The surface this binder covers is made of a helix, the exposed edge of a strand and their neighbouring loops, on a bacterial small CPxCG-related zinc finger protein. The binder is an antibody Fv. All structures and binding effects here are model predictions, so experiments might show otherwise.

Target: MNRIDRAFDTRPDLEREWLQDNTWCDACGEADLGMTSPYEYEQDGRIYVEGQCRRCGRQVRSEVKVENAG

Starting design: VH: EVQLVESGGGLVQPGGSLRLSCAASGFTSDKYFAHWVRQAPGKGLEWVASIGSKGKYKSYADSVKGRFTISADTSKNTAYLQMNSLRAEDTAVYYCAREEWEVIGPTIRIYETDYWGQGTLVTVSS VL: DIQMTQSPSSLSASVGDRVTITCRASQSILNYLAWYQQKPGKAPKLLIYSASSLQSGVPSRFSGSRSGTDFTLTISSLQPEDFATYYCQQSYSLFPWTFGQGTKVEIK

Modelled complex:
């Protein structure tokens, strides 16, 4: 699998803040707890941001996807 | 039904000020960006500024930083663009647009939206 | 900032012609590209999202494709109502939104 690491820190401050705020933690069963220590990569045409849940410290991973508004 | 309505455009002298409003109705999500995009006569589309729901995530194009301020009043479901120190090159039709997102499990979905206002004209002329 | 280079700036075509408009991104944007149609005095209307997905209510004569950083909007058989200006817009970066320069389609 071709994984291409990305420099998360090169994103504008606001995009970094938004990506760190909007998370899902499986361990907590809750959205928007946020993440720490984010890193970013692309794989198979998708963008991922990973880090640790701000509440429980478990690994969280976000996929950013564009959809039809309906 | 959803609707975006811009208002506040008009004729103003260079150095003057205007405040634009974008009133939204019929939308139910609390996770969104409001975007301002302008179009000078005979020219293309240029992004101006964005604000996230509840006033977070404000961003500006370099051409307007320090002169324009974006804000939101969530109780009125309205975004504002305060335009100060206006210049002739700010003459344009100003559109607002709304972009929504949600967190669905590990996926952040950004919804492309076909919701734009009809625009409000700002003319900066001596 | 991601730059979108759109071509041609204008074209003239007859009803029934196949029309092709291209955009090139200055860096990889994956499939995060939209195509908009704008008629005089109107706001832009979304045609294509995610490079190739047709927005609801858009005629099937419109299609989009991607090859690397090159994106194409195709109108398979131009109709009189397709006289408009077309813009690509990248949605890879949330800030800023970046548009191509536009392509004005005129019917001969």
């Amino acid at each position: 699998m071709n994984r291409i690491d990305r420099a998360f820190d090169t994103r504008p401050d606001l995009e970094r803040e938004w990506l760190q705020d909007n998370t899902w933690c499986d361990a907590c069963g809750e959205a928007d707890l946020g993440m720490t220590s984010p890193y970013e990569y692309e794989q198979d045409g998708r963008i991922y941001v990973e880090g640790q849940c701000r509440r429980c410290g478990r690994q969280v991973r976000s996929e950013v996807k564009v959809e039809n508004a309906g | 039904e959803v609707q975006l309505v811009e208002s506040g455009g008009g004729l103003v002298q260079p150095g003057g000020s205007l405040r634009l409003s974008c009133a939204a109705s019929g939308f139910t999500s609390d996770k969104y960006f409001a975007h301002w995009v302008r179009q000078a006569p005979g020219k293309g589309l240029e992004w101006v500024a964005s604000i996230g729901s509840k006033g977070k995530y404000k961003s500006y194009a370099d051409s307007v930083k320090g002169r324009f301020t974006i804000s939101a009043d969530t109780s009125k479901n309205t975004a504002y663009l305060q335009m100060n120190s206006l210049r002739a090159e700010d003459t344009a039709v100003y559109y607002c647009a709304r972009e929504e997102w949600e967190v669905i499990g590990p996926t952040i979905r950004i919804y492309e939206t076909d919701y734009w206002g009809q625009g409000t004209l700002v003319t900066v002329s001596s | 900032d991601i730059q979108m280079t759109q071509s041609p700036s204008s074209l003239s075509a007859s009803v029934g012609d196949r029309v092709t408009i291209t955009c090139r991104a200055s860096q990889s944007i994956l499939n995060y590209l939209a195509w908009y149609q704008q008629k005089p005095g109107k706001a832009p209307k979304l045609l294509i999202y995610s490079a190739s997905s047709l927005q609801s209510g858009v005629p099937s004569r419109f299609s989009g494709s991607r090859s690397g950083t090159d994106f194409t909007l195709t109108i398979s058989s131009l109709q009189p109502e397709d006289f408009a200006t077309y813009y690509c817009q990248q949605s890879y970066s949330l800030f800023p939104w970046t548009f191509g320069q536009g392509t004005k389609v005129e019917i001969k």

Numbering is sequential along each chain, not by an antibody scheme. Binder residues carry the label VH or VL, and unlabelled residues are the target's. Each mutant is built on and compared with the baseline, the best design so far.

We begin in CDR-H3 with VH R109→L and VH I110→L. The arginine forms a salt bridge with E67, while the isoleucine touches W18 and makes backbone hydrogen bonds with K65 and E67. What the pair does to predicted binding is strengthen it, and this becomes the baseline. VH L109 rests against K65, and VH L110 keeps the backbone bonds. The salt bridge seems dispensable, perhaps because it also puts a positive charge near K65.

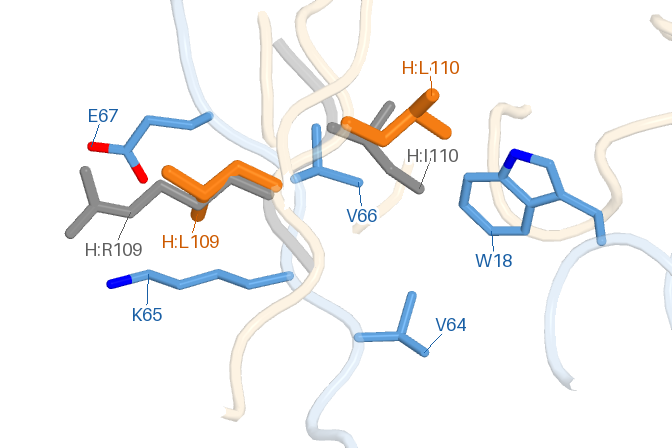
VH R109→L and VH I110→L beside W18 and V64 to E67, with old side chains gray, new ones orange and target residues blue. Here and below, any dashes link polar atoms that lie close in one sampled model; only those that persist from model to model count as bonds in the text.

VH K31→L replaces a CDR-H1 lysine that pairs with D32, and VH T107→Y replaces a threonine that grazes E63 and K65. Looking at these mutations, the predicted binding verdict is unfavorable. The tyrosine lies against E63 and K65, but the leucine finds no lasting partner, and VH W101 loses its hydrogen bond to N22. The lost polar contacts probably outweigh the added packing.

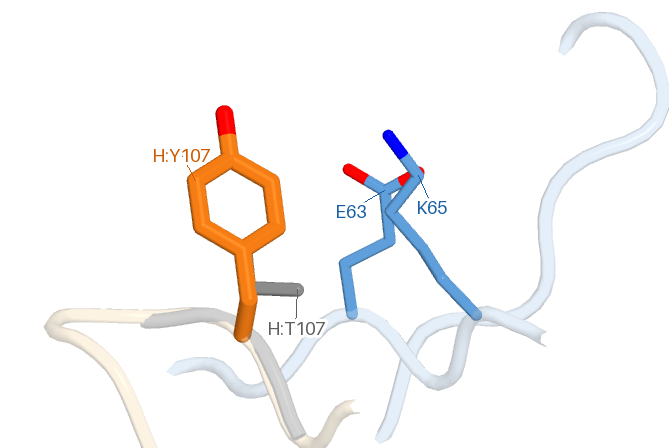
VH T107→Y beside E63 and K65.

Next come VL Y49→D, at a framework position touching E67 and N68, and VL F95→Q, where CDR-L3 meets L14 and bonds through its backbone to E15. This mutant is predicted to bind about as tightly as the baseline and is not kept. The aspartate hydrogen-bonds to N68, while the glutamine touches P12 and L14 and keeps the backbone bond. The new contacts may offset the missing rings.

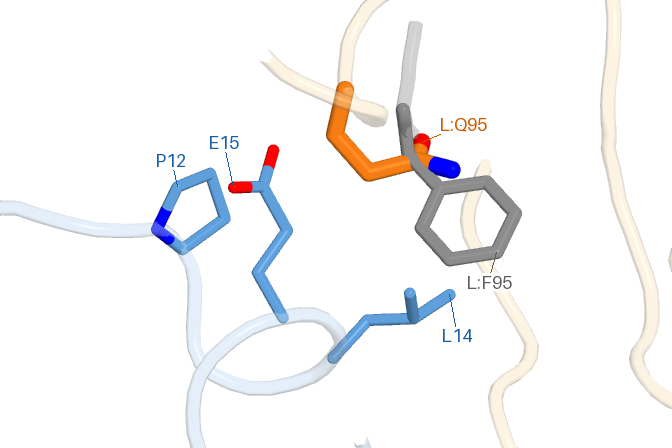
VL F95→Q with P12, L14 and E15.

VH E112→M changes a residue that touches V66 and pairs its backbone with E67. Alongside it, VL Y32→F changes a tyrosine that covers I47 and V66 and hydrogen-bonds to the V64 backbone. What they do to computed binding is leave it about as is, so the baseline stays. Both keep their packing, and methionine keeps the backbone pairing. The bond to V64 goes with the hydroxyl, which appears inessential.

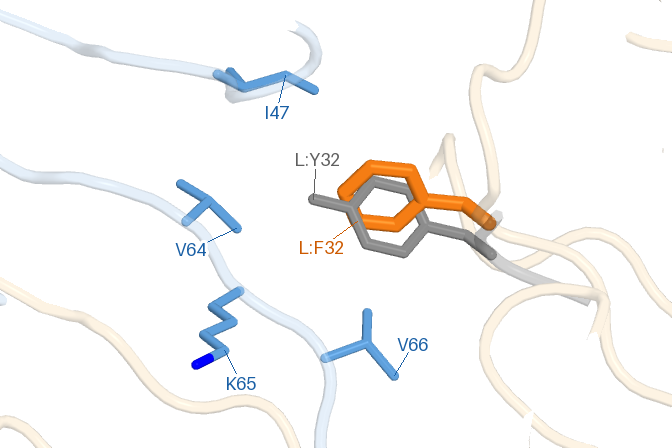
VL Y32→F with I47, V64, K65 and V66.

VH L110→I restores the starting residue where leucine makes backbone bonds with K65 and E67, and VL Y49→R replaces the ring against E67 and N68. Here the modelled verdict on binding is unfavorable. Isoleucine adds contact with W18 and V66, but the arginine touches only N68, VH Y111 slips off E67, and VL F95 loses its bond to E15. Thinner coverage of E67 may contribute, though neither mutation can be blamed alone.

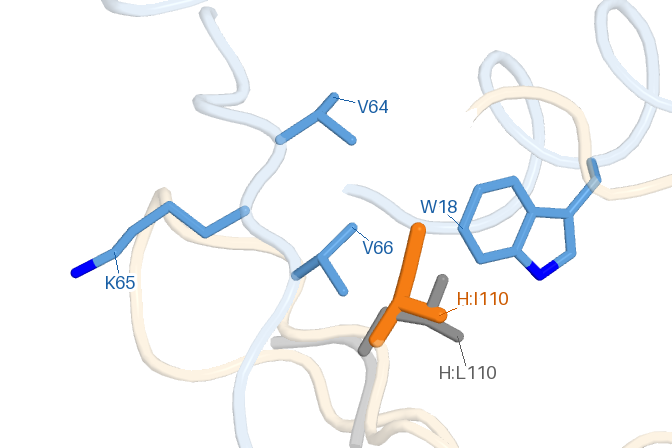
VH L110→I near W18, V64, K65 and V66.

Now take VH L109→F, where leucine touches K65, with VL Y32→F, which again removes the hydroxyl bonded to V64. This mutant is expected to bind more tightly than the baseline, and both mutations carry forward. VH F109 spans K65 and E67, while VL F32 sits against I47, V64 and V66. Since the VL mutation was earlier part of a neutral pair, the likelier cause is the VH ring lying across the aliphatic stems of those charged residues.

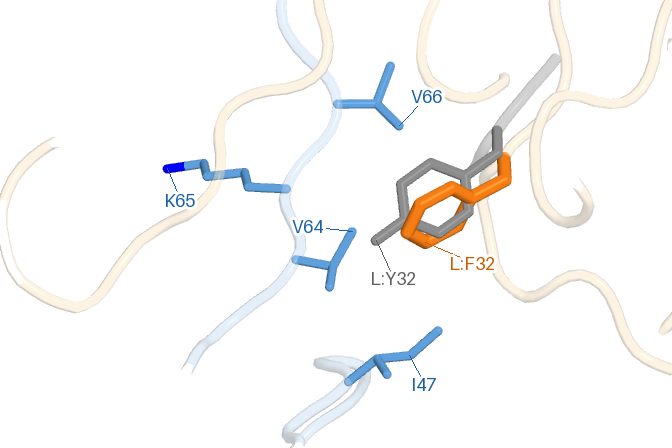
VL Y32→F beside I47 and V64 to V66.

VH G105→D puts a side chain on a glycine that only brushes W24, and VH E112→F replaces the glutamate against V66. What this does to predicted binding is weaken it greatly. The phenylalanine keeps the glutamate's contacts, although VL F32 loses touch with V64. The aspartate hydrogen-bonds to W24 but lies close to D26. Charge repulsion or lost glycine flexibility could explain the drop, and the bulky ring may also cost something.

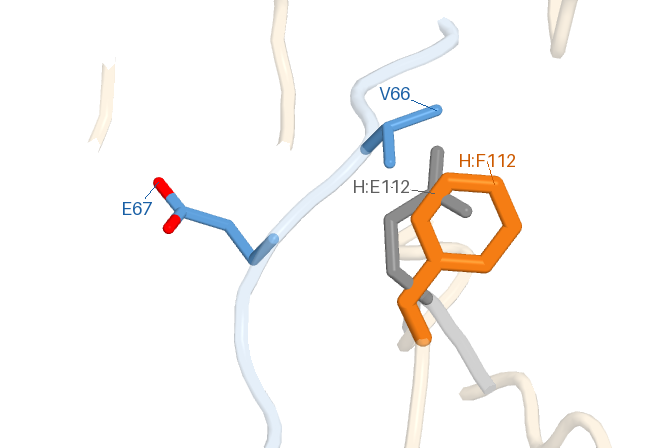
VH E112→F with V66 and E67.

VH T107→V alters the threonine skimming E63 and K65, and VL L30→V shortens a CDR-L1 leucine lying on E42 and I47. Looking at the pair, the computed binding verdict is favorable, and it sets the new baseline. VH V107 settles against E63, and VL V30 adds G45 to its contacts. Nearby, VL S28 gains hydrogen bonds to R6, and VL Y92 a backbone bond to R11. Valine may suit the extended VH strand, while the smaller VL side chain may let the loops approach more closely.

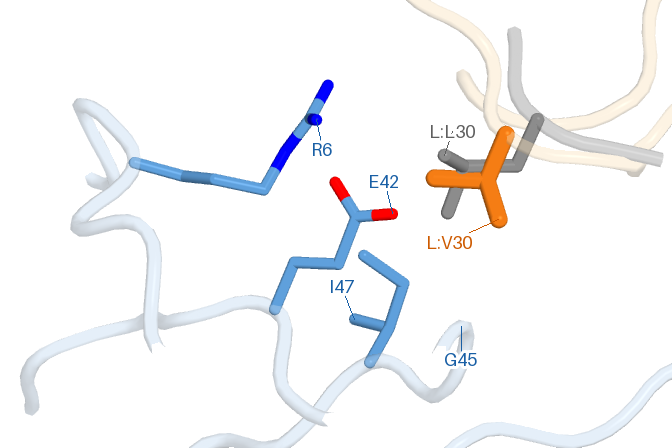
VL L30→V among R6, E42, G45 and I47.

Consider VH W101→Y with VH E112→P. The tryptophan touches W18 and hydrogen-bonds to N22, and the glutamate touches V66 and pairs its backbone with E67. In the model, this mutant may well bind as tightly as the baseline, which stays. Tyrosine trades N22 for a hydrogen bond to W18. Proline, lacking an amide hydrogen, loses the backbone bond but fits against V66, E67 and N68, so gains plausibly balance losses.

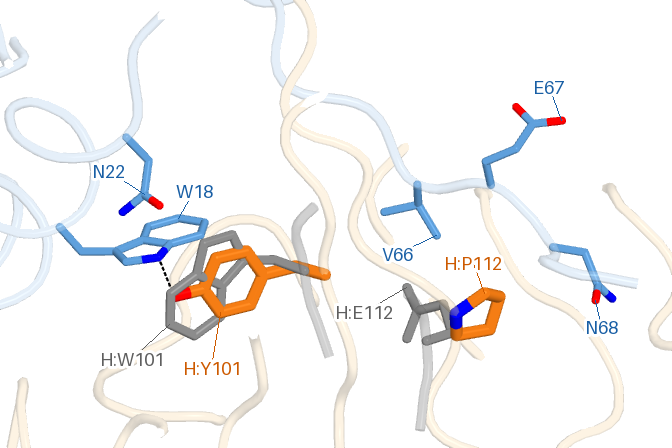
VH W101→Y and VH E112→P with W18, N22 and V66 to N68.

VH P106→N replaces a proline whose backbone bonds to E63, and VH F109→L removes the ring over K65 and E67. Their predicted effect on binding is to weaken it. The backbone bond survives, but leucine reaches only K65, and VH V107 comes away from E63. This fits a benefit from the ring, though losing proline's rigidity could matter too.

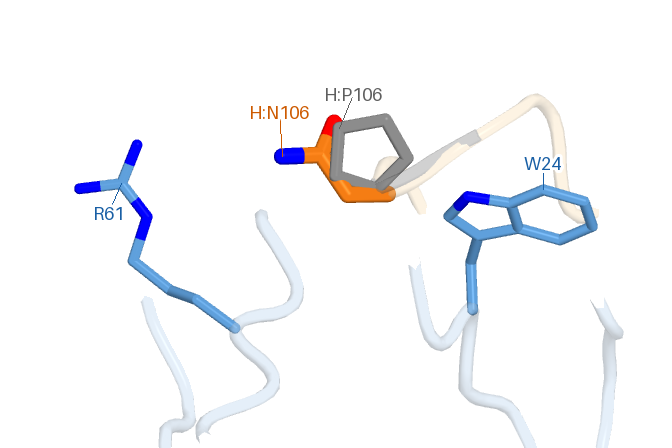
VH P106→N near W24 and R61.

VH Y57→V changes a CDR-H2 tyrosine that lies on E17 and W18 and hydrogen-bonds to D21, while VH Y111→K changes one covering E67, N68 and A69. For these mutations, the predicted binding verdict is unfavorable. Lysine keeps the same neighbours, but valine touches only L14, and VH K56 loses its salt bridge to D21. A looser hold on the helix is the likely reason.

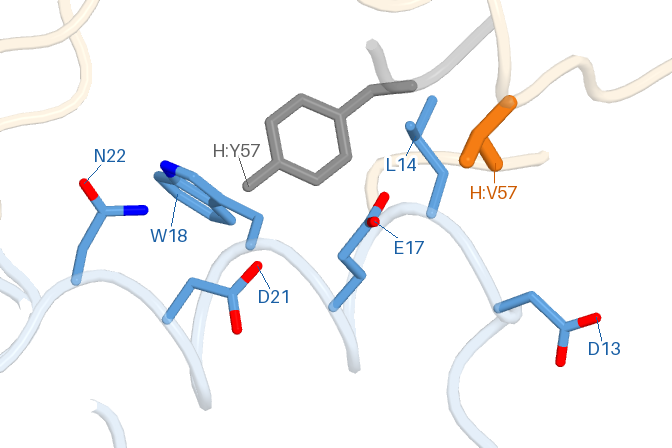
VH Y57→V facing L14, E17, W18 and D21.

VH W101→Y, at the tryptophan against W18 and N22, now comes with VL F32→L, at the ring on I47, V64 and V66. The mutant is computed to bind about as tightly as the baseline and is set aside. Tyrosine again bonds to W18, and leucine still covers I47 and V66, suggesting that this patch accepts a nonaromatic hydrophobic partner.

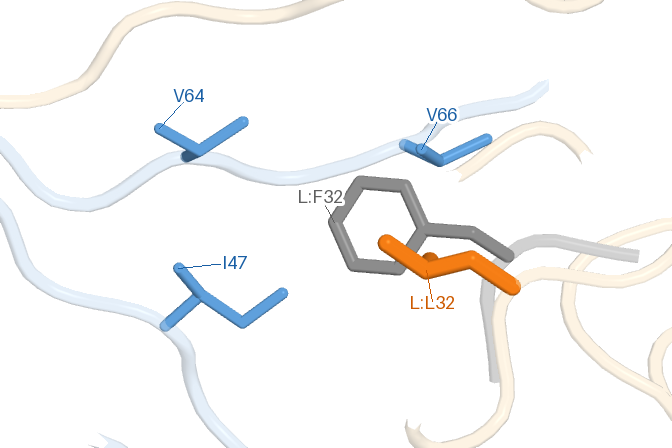
VL F32→L with I47, V64 and V66.

VH P106→L changes the proline bonded to E63, and VH D114→E lengthens a residue with no stable target contact. What they do to modelled binding is weaken it sharply. Leucine keeps the backbone bond and adds contact with W24, glutamate just reaches A69 and G70, and VH F109 leaves E67. These contacts hardly explain so large a drop, but a change in loop shape might.

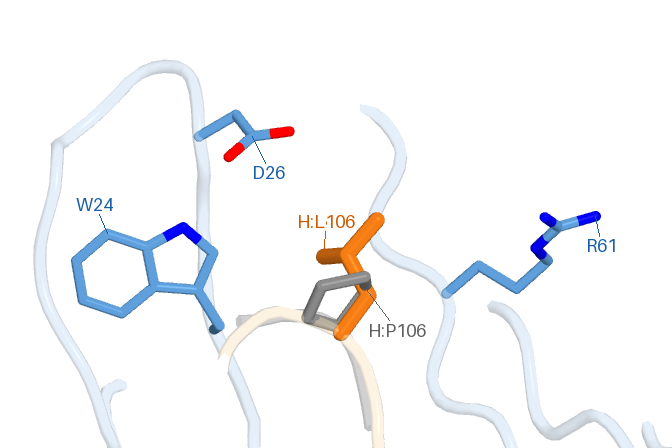
VH P106→L near W24, D26 and R61.

VH S59→G removes a serine at the fringe of L14, and VH I108→A trims an isoleucine nestled among W18, N22 and S62. The predicted verdict on binding is strongly unfavorable. Alanine keeps the backbone bonds to E63 and K65 but loses the packing, while glycine remains marginal. VH Y57 gains a bond to N22, but VH W101 loses its own, and VH K31 parts from D32. The vacated space beside W18 is probably the main cost.

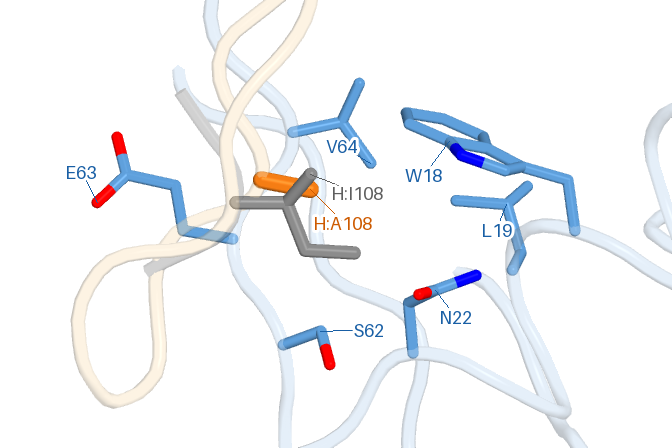
VH I108→A among W18, L19, N22 and S62 to V64.

VH K58→R alters a lysine in faint contact with L14, and VH L110→R replaces a leucine that, in this baseline, touches W18 and pairs its backbone with K65 and E67. This mutant is expected to bind about as tightly as the baseline and is not adopted. The contacts are unchanged, perhaps because arginine's aliphatic stem stands in for leucine.

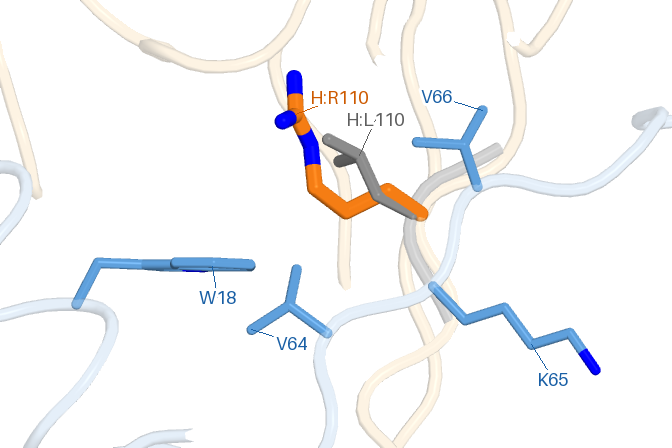
VH L110→R beside W18 and V64 to V66.

The best design overall carries VH T107→V, VH R109→F, VH I110→L, VL L30→V and VL Y32→F, and is predicted to bind far better than the start.

Final design: VH: EVQLVESGGGLVQPGGSLRLSCAASGFTSDKYFAHWVRQAPGKGLEWVASIGSKGKYKSYADSVKGRFTISADTSKNTAYLQMNSLRAEDTAVYYCAREEWEVIGPVIFLYETDYWGQGTLVTVSS VL: DIQMTQSPSSLSASVGDRVTITCRASQSIVNFLAWYQQKPGKAPKLLIYSASSLQSGVPSRFSGSRSGTDFTLTISSLQPEDFATYYCQQSYSLFPWTFGQGTKVEIK

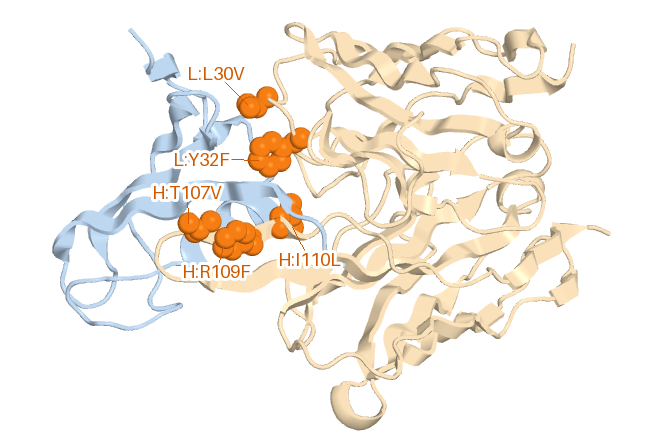
The final complex, with the target pale blue, the binder pale orange and side chains that differ from the start as orange spheres.

What does this target want? Because mutations come in pairs, lessons about single positions are inferences. The predictions favor a CDR-H3 whose backbone pairs with E63, K65 and E67, with proline at VH 106, a small branched nonpolar residue at VH 107, a substantial hydrophobic one at VH 108 and an aromatic ring at VH 109. Around the helix, they favor keeping VH Y57 against W18, and VH K31 and VH K56 opposite acidic partners. Near I47, they favor a compact hydrophobic residue at VL 30 and a larger one at VL 32.

VH 101, VH 110, VH 112 and VL 95 appear to tolerate some variety. The predictions argue against shrinking VH I108 or VH Y57, replacing VH P106, placing an acid near D26 and, less clearly, putting arginine at VL 49.